# Fitting a minibinder to the helices of SGT1

A phenylalanine sits on one of the target's helices, with a histidine a turn away and a tyrosine on the neighboring helix. This aromatic patch belongs to suppressor of G2 allele of SKP1 homolog (SGT1), isoform X1, from the fish group Clupeocephala. Its partner here was an 87-residue minibinder that presented two helices to it.

Target sequence: MATESSFPDIFIDEDPQKALEELNEALQGDSDNAQWFCQRAYAHILLKNYSCAVDDAKKAQQLKPSLPLAFMRTGIAEYHLKLFESAHAAFTQGHQLDGKYTSHHPTQYQTLFATISCLFHCPL

Starting binder: HRRRRRERLIREILRLILLFLRRLFLLIRLRFALQRASNSNDPGVDEDDLEREQKEIKAEAFAVAFDFRREIVRVIRRDRREQRRRR

Modelled complex:
């Protein structure tokens, strides 16, 4: 079971700059790790380094073309660079890859339901 | 301070509402763009331009969904930290 346990999203969310520095060091030792490039792209997105994020996310695509997360992060970064057609292509490819791994019933309403639940159950 | 926590929560709820409304507005725009693509009463419109507009709207919808999920995750994590401190 290969996971992103070394650099999970929560680690990056908490301190994107520290995560970036640690991913830089890790990738010097293993320059072929698609997941680590994908996570460095996430750190760059959170730091608003969108050009760097595209570079890393595309490297992750090159190393593992079946990784849907790399395409989603390419799309996010390209959207912020106002490259809308490229972003749409990346999102479309990522969505198609995700559908192959799971059922074709994506959890769109789960995302919406979680949002509604947060609004109605959040204490004031 | 209870007042500061309430004001922060109100701002966060407003931000979530605005992101939800932006997503809804994008879906309405997409519906109109799709109607124009199928409607012969839109003379001079290049099919490539319509396809480009639809792709832009869809890319923005994905980006708004990303922002929305991240804001929810941020609020949930902060709430968990505050609950831990009270124990």
């Amino acid at each position: 079971m290969a996971t992103e346990s070394s650099f999970p999203d929560i680690f990056i969310d908490e301190d994107p700059q520290k995560a970036l520095e640690e991913l830089n060091e890790a990738l010097q030792g293993d320059s072929d790790n698609a997941q680590w490039f994908c996570q460095r792209a996430y750190a760059h997105i959170l730091l608003k380094n969108y050009s760097c994020a595209v570079d890393d996310a595309k490297k992750a695509q090159q190393l593992k073309p079946s990784l849907p997360l790399a395409f989603m992060r390419t799309g996010i970064a390209e959207y912020h660079l106002k490259l809308f057609e490229s972003a749409h292509a990346a999102f479309t490819q990522g969505h198609q890859l995700d559908g192959k791994y799971t059922s074709h019933h994506p959890t769109q309403y789960q995302t919406l339901f979680a949002t509604i639940s947060c609004l109605f159950h959040c204490p004031l | 301070h209870r007042r500061r926590r309430r004001e922060r929560l109100i701002r966060e709820i407003l931000r979530l509402i605005l992101l939800f409304l932006r997503r809804l507005f994008l879906l309405i725009r997409l519906r109109f763009a799709l109607q124009r693509a199928s409607n012969s009463n839109d003379p001079g419109v290049d099919e490539d331009d319509l396809e480009r507009e639809q792709k832009e709207i869809k890319a923005e919808a994905f980006a708004v969904a990303f922002d929305f999920r991240r804001e929810i995750v941020r609020v949930i994590r902060r709430d968990r930290r505050e609950q831990r401190r009270r124990r």

All structures and changes in binding described here were computed, and none was confirmed by measurement. A script chose the swaps, always in the binder, and applied them to the best design so far, called the baseline.

## The aromatic patch and its surroundings

The first design was F62->K, on the binder's second helix, where the phenylalanine had rested against target F91. Introducing lysine was predicted to lower binding, and the complex could no longer be placed reliably. A flexible, charged chain was probably a poor substitute for a ring on this oily surface.

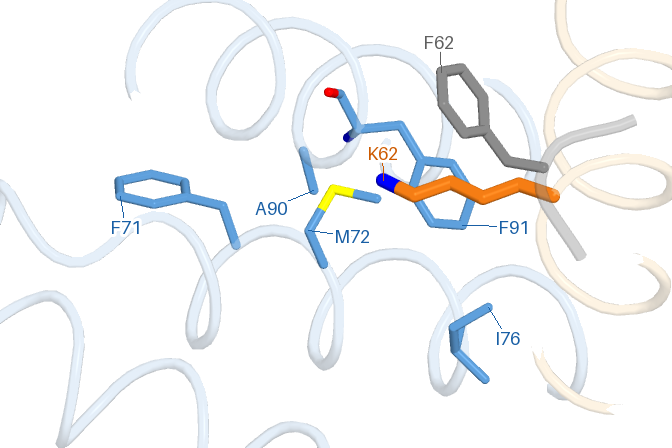
F62->K laid onto the earlier pose near target M72, I76 and F91, with the old side chain gray, the new one orange and target residues blue. Here and below, any dashes link polar atoms that lie close in one sampled model; the text goes by what most predictions agree on, which may be fewer bonds.

Next came I72->L/R77->H, farther along that helix. Binder I72 had no lasting contact, and R77 only grazed target I10. Predicted affinity showed no real departure from the baseline. The pose shifted, bringing the histidine against target I10, binder R23 against target L119 and binder F62 against target I116, but the added contacts brought no evident benefit. The baseline stayed.

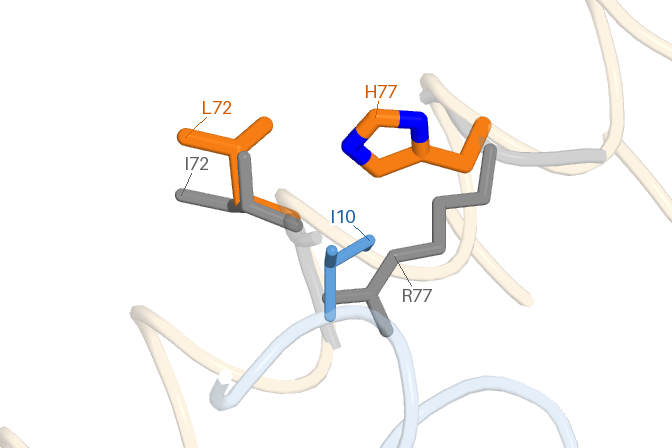
I72->L/R77->H near target I10, with the old binder laid onto the new pose.

In K55->R/F68->L, the lysine had leaned on target H88, while the phenylalanine had no regular partner. Given these swaps, modelled binding dropped, and no trustworthy pose emerged. The contacts did not explain this, and neither swap could be blamed individually.

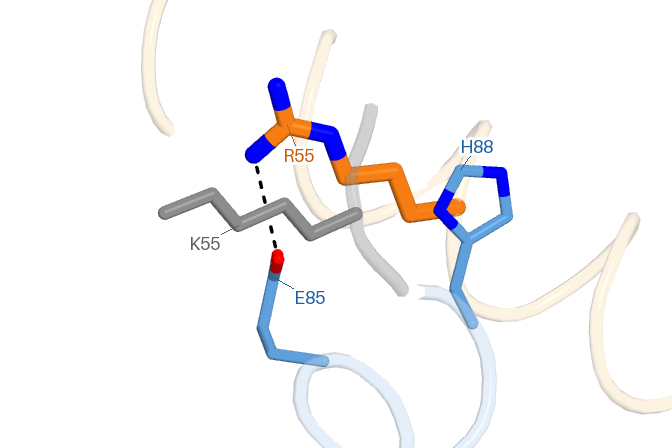
K55->R beside target E85 and H88.

On the first helix, R22->F replaced an arginine that had hydrogen-bonded to target Y79. Relative to the baseline, the swap was predicted to favor complex formation, and it was carried forward.

The new phenylalanine had no steady contact of its own. Instead the binder shifted, so that its I28, R31 and F62 met target L119, F120 and F113, respectively, while its A59 left target H88. The benefit may have come from this reseating against hydrophobic residues.

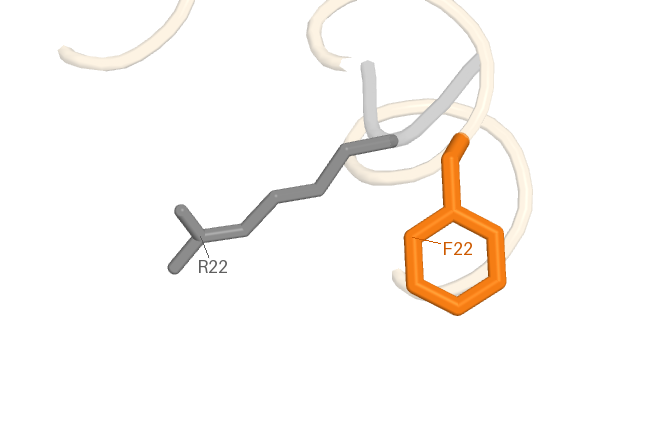
R22->F with the old binder laid onto the new pose and no target residue close enough to draw.

A65->G removed a methyl group on the second helix that had touched target L112. The model estimated that binding was essentially unchanged, and the baseline stood. Glycine only brushed the leucine, which suggested that this small contact contributed little.

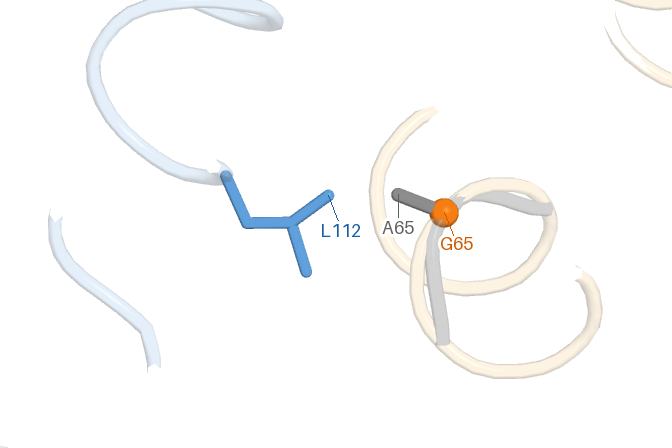
A65->G next to target L112.

## The charged edges

The next design was L27->V/K55->R/R81->K. Binder L27 had skimmed target F120, K55 had lain against target H88 and formed a salt bridge with target E85, and R81 had paired with target E14. The result was predicted to be a much looser binder, with no dependable pose. Each swap preserved charge or hydrophobic character, but shape and reach also matter in a side chain. Which change was responsible remained unclear.

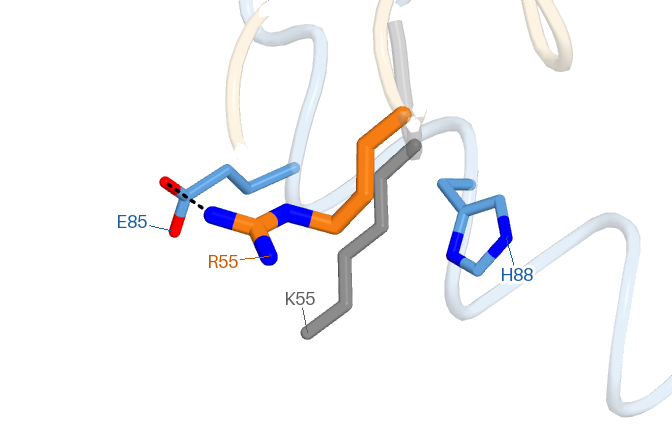
K55->R alongside target E85 and H88.

R52->K/E56->R altered the early part of the second helix, where R52 had just reached target E85 and E56 had rested on target F84. Introducing the pair was predicted to raise binding greatly, and this design became the baseline.

Binder K52 now lay against target E85, and R56 kept the contact with target F84. Binder F62 lost target M72, and binder V73 lost target D13. The contacts alone hardly explained so large a gain. Replacing a negative charge with a positive one near target E85 may have helped, but the two swaps were never separated.

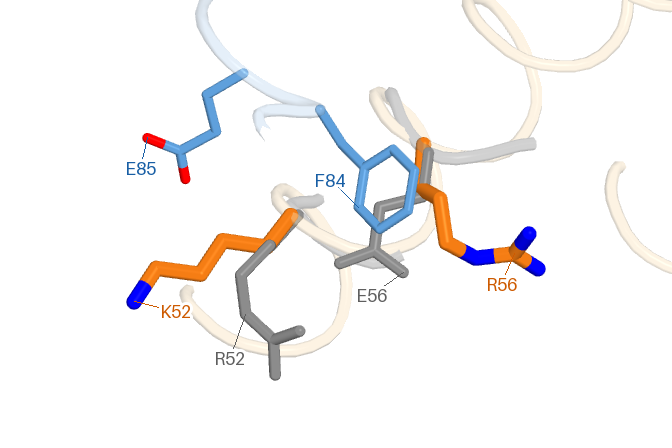
R52->K/E56->R near target F84 and E85.

In E60->M/R70->H, the glutamate had sat against target Y79, and the arginine had touched target L46 while forming a salt bridge with target D13. Predicted affinity declined from the baseline. Both new residues kept the packing, and binder F32 and V73 picked up target L124 and D13, respectively, but the salt bridge disappeared. That loss was one possible cause, as was removing the glutamate's polar group from beside the tyrosine.

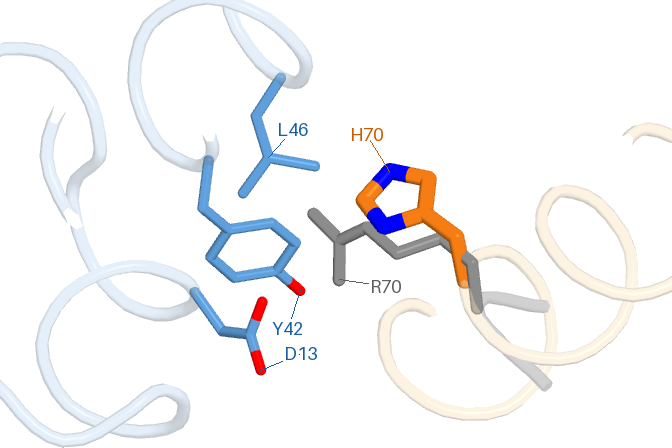
R70->H among target D13, Y42 and L46.

## The face around target H88 and F91

K58->L changed a second-helix lysine that had lain along target H88. With leucine there, modelled binding stayed level, so the swap was not kept. The leucine reached both H88 and F120 on the target, and binder F62 regained target M72. Apparently the lysine's charge was dispensable, but a little more hydrophobic contact was not enough to matter.

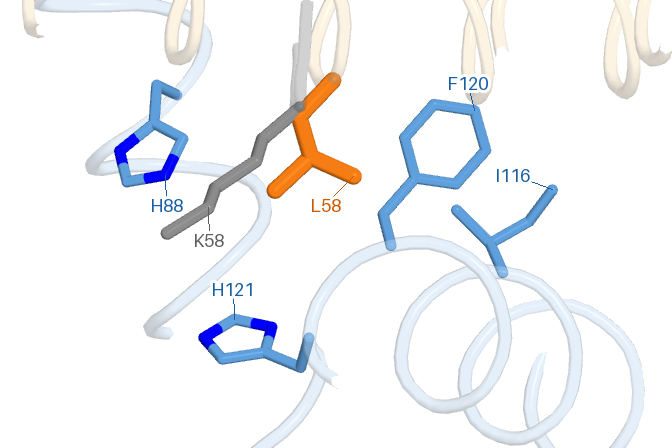
K58->L near target H88, I116, F120 and H121.

K58->Y/A59->V/F62->Y enlarged three neighboring side chains. K58 had touched target H88, A59 had touched target A87 and F91, and F62 had touched target F91. Relative to the baseline, the combination appeared in the model to favor complex formation, and all three swaps were carried forward.

Binder Y58 spread across target H88, F91, F120 and H121, hydrogen-bonding to the last. Binder V59 added target Y79 and H88 to the alanine's partners. Binder Y62 nestled among target M72, F91, F113 and I116 and hydrogen-bonded to target S117. Elsewhere, binder R31 and F32 reached target L124, and binder K55 gained a salt bridge with target E85.

Tyrosine plausibly suited this region because its ring covers nonpolar surface while its hydroxyl reaches a polar partner. The credit, however, belonged to the three swaps together.

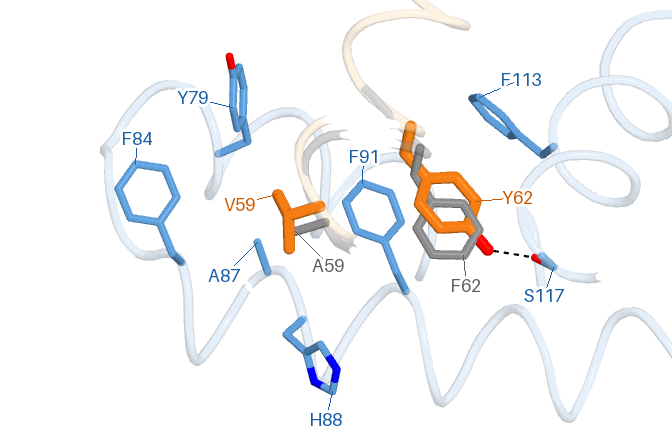
A59->V/F62->Y among target Y79, H88, F91, F113 and S117.

## The two ends of the interface

F32->E/K55->D/R69->I touched both helices. Binder F32 had met target L124, and K55 had paired with target E85 while leaning on target H88. Binder R69 had formed a salt bridge with target D13, hydrogen-bonded to target Y42 and rested on target Y109. The model estimated that these swaps diminished binding.

Binder E32 still met target L124, D55 touched target F84 and hydrogen-bonded to target H88, and I69 lay against target Q108, Y109 and L112. Yet the salt bridges at positions 55 and 69 were gone, along with the bond to target Y42 and binder R77's bridge to target E14. Stripping positive charge from opposite these acidic residues was a likely cost, although no swap was isolated.

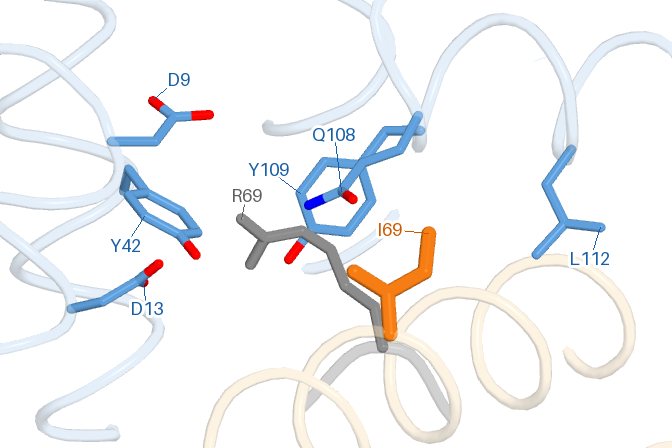
R69->I near target D13, Y42, Q108, Y109 and L112.

In L24->F/A61->S/R77->F, the leucine had contacted target I116, the alanine target I116 and F120, and the arginine had paired with target E14. The resulting design was predicted to bind about as tightly as the baseline and was set aside. Binder F24 added target L119, and F77 lay across target I10, D13 and E14 without a salt bridge. Binder S61 had no stable contact, while binder R31 and A65 lost target L124 and I116, respectively. Gains and losses may have cancelled.

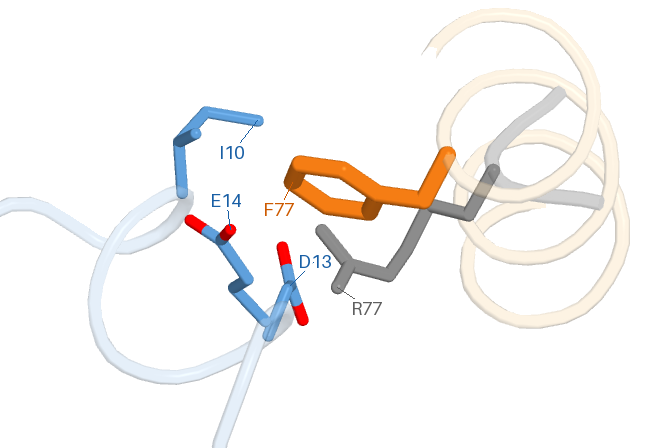
R77->F beside target I10, D13 and E14.

## The central pocket and its rim

I28->M/Y62->R replaced a first-helix isoleucine touching target F120, along with the tyrosine that sat among target M72, F91, F113 and I116 and bonded to target S117. Introducing these swaps was expected to lower binding. Methionine preserved its contact, but arginine kept only target F91. Binder R31 and F32 also lost target L124, and binder R56 lost target F84. The arginine was the likelier culprit, since lysine alone had also fared badly there.

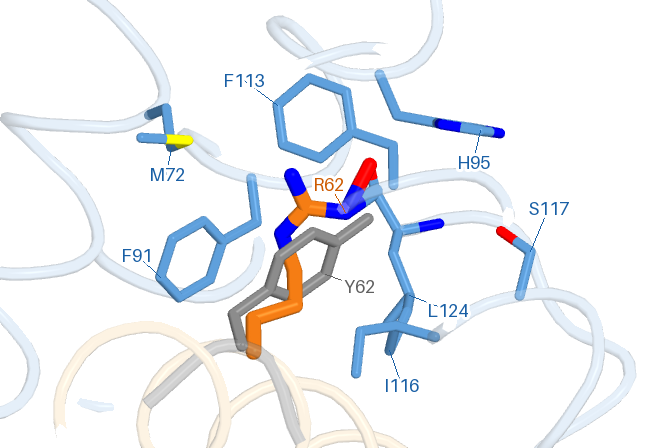
Y62->R near target M72, F91, F113, I116 and S117.

K55->R was then tried by itself, at the lysine that paired with target E85 and touched target H88. Predicted affinity was about the same, and the baseline remained. Arginine preserved both interactions, although binder R31 slipped off target L124. Either positive residue seemed acceptable here. This cast suspicion on the accompanying swaps in the earlier K55->R designs, though those had different baselines.

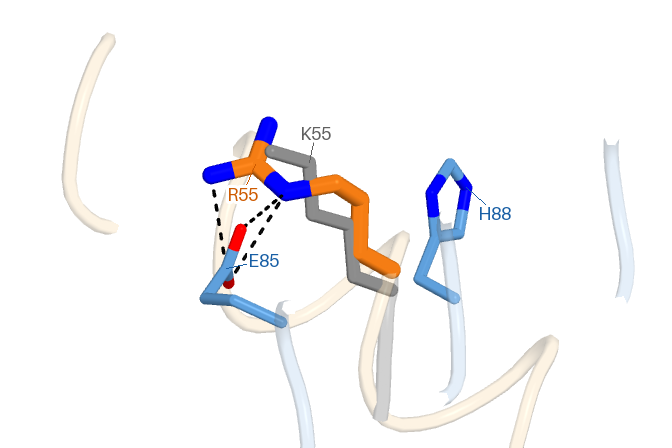
K55->R on its own, next to target E85 and H88.

Y62->S kept a hydroxyl but removed the ring that had touched target M72, F91, F113 and I116 and carried the hydrogen bond to target S117. Given this single swap, computed binding fell sharply. Serine retained only target F91, and binder F32 lost target L124. Binder Y58 took over the bond to target S117, and binder L24 and L27 met target F120, but these did not compensate. Together with the lysine and arginine results, this suggested that the pocket needed a large aromatic side chain.

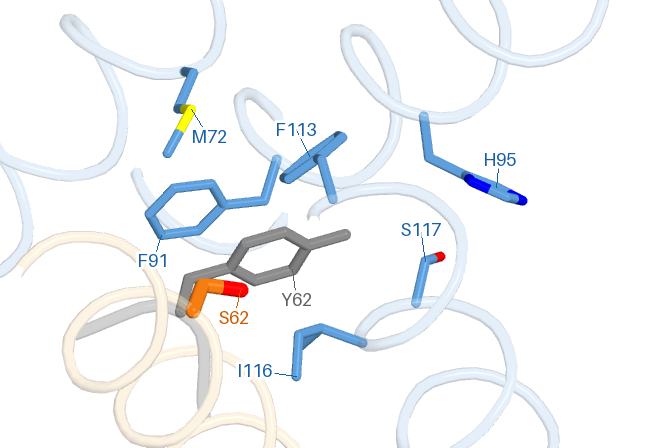
Y62->S among target M72, F91, F113, I116 and S117.

F32->Q/R77->H changed the outlying residues that had touched target L124 and paired with target E14, respectively. The model suggested that complex formation was largely unaffected, and the baseline held. Glutamine made no lasting contact, binder R31 also left target L124, and histidine rested against target D13 and E14 without a salt bridge. Neither of the original peripheral contacts appeared essential.

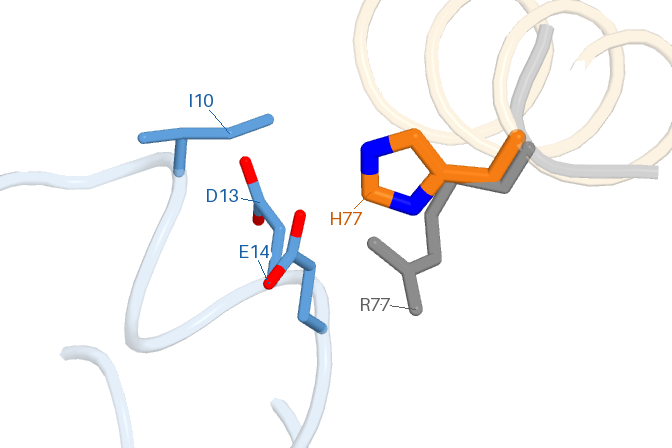
R77->H near target I10, D13 and E14.

## The patch at target Y42, I45 and I76

In F32->L/A63->V/F66->A, binder F32 had touched target L124, A63 had touched target Y79, and F66 had rested against target Y42, I45 and I76. The model estimated weaker binding.

Leucine lost its contact, valine stayed on target Y79, and alanine touched only target F113. Binder E60 and R69 lost their hydrogen bonds to target Y79 and Y42, respectively, and binder R31 left target L124. Since binder F32 had already proved replaceable, losing the ring at 66 or crowding at 63 seemed the likelier cause.

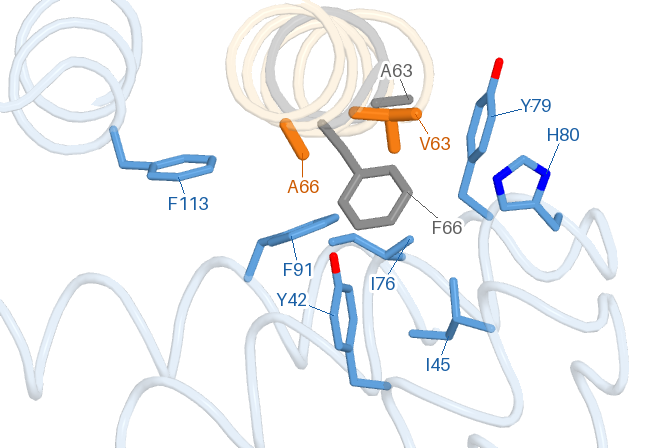
A63->V/F66->A near target Y42, I45, I76, Y79 and F113.

F66->Y/R70->F added a hydroxyl to the ring beside target Y42, I45 and I76, and replaced an arginine touching target L46. This design was predicted to be a far looser binder. Binder Y66 kept target I76 and met target F113 but lost target Y42 and I45. Binder F70 stayed on target L46, and binder L24 and L27 gained target F120. The hydroxyl may have fitted poorly, or the arginine's charge may have been missed.

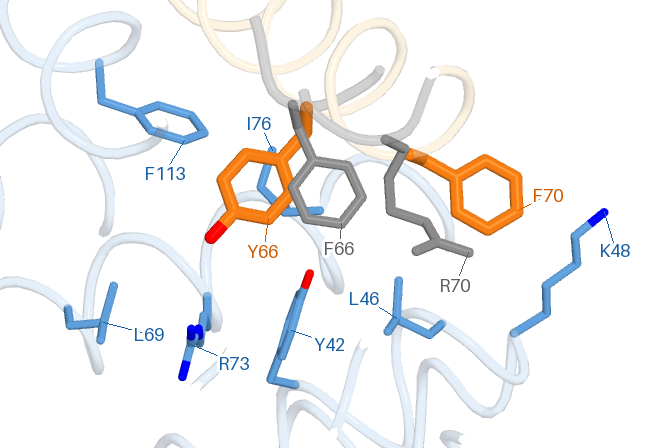
F66->Y/R70->F near target Y42, L46, I76 and F113.

L24->K/F66->L changed the leucine resting on target I116 and the phenylalanine resting on target Y42, I45 and I76. Introducing them was predicted to lower binding severely, and no credible pose was found. A charge beside target I116 could have been costly, and leucine may not have matched the flat ring's shape. The design could not distinguish these explanations.

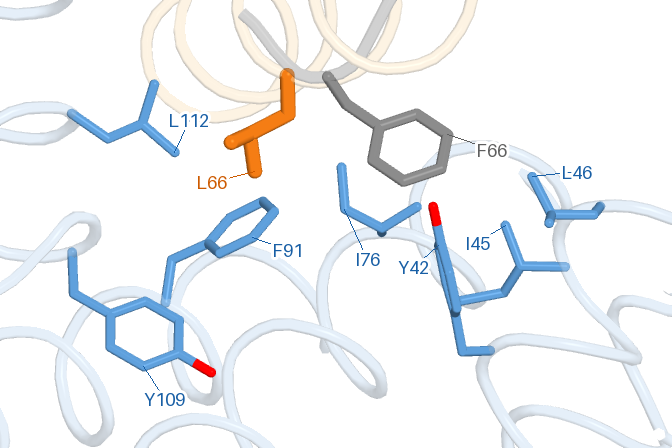
F66->L among target Y42, I45, I76 and Y109.

## What the target wants

The best design overall carried R22->F/R52->K/E56->R/K58->Y/A59->V/F62->Y. It was predicted to bind far better than the starting binder, with a confidently modelled interface.

Final binder: HRRRRRERLIREILRLILLFLFRLFLLIRLRFALQRASNSNDPGVDEDDLEKEQKRIYVEAYAVAFDFRREIVRVIRRDRREQRRRR

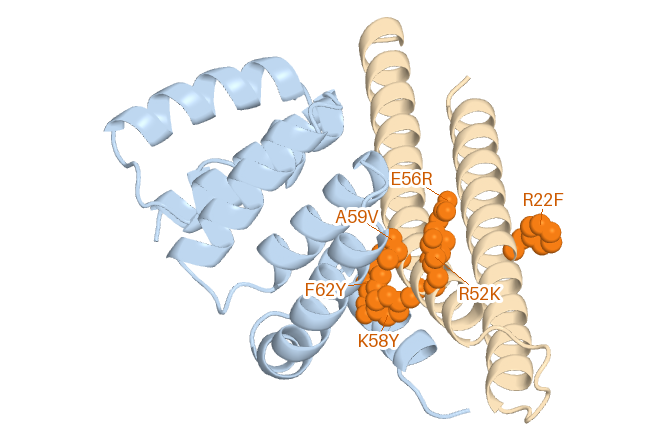
The final complex, with the target pale blue, the binder pale orange and the side chains that differ from the start as orange spheres.

The predictions favored an aromatic center on the binder's second helix. The clearest requirement was a large ring at binder position 62, against target M72, F91, F113 and I116, where tyrosine could also bond to target S117. That tyrosine worked as a set with binder Y58, facing target H88, F120 and H121, and binder V59, facing target Y79, A87 and F91. Phenylalanine looked safest at binder position 66, against target Y42, I45 and I76, though every replacement there came with other swaps.

Around this center, the predictions favored positive side chains toward the target's acidic edges: binder K52 and R56 as a pair near target F84 and E85, lysine or arginine at 55, and probably the arginines at 69 and 70 near target D13. On the first helix, they favored phenylalanine over arginine at 22, apparently through its effect on the pose, and were consistent with hydrophobic residues at 24 and 28 against target I116 and F120. Binder positions 32, 65 and 77 tolerated change.

The predictions argued against small or positively charged residues at binder position 62 and, less conclusively, against disturbing binder F66 or giving up the salt bridges to target D13 and E85. Extra contacts at the margins did not make up for a poorly filled center.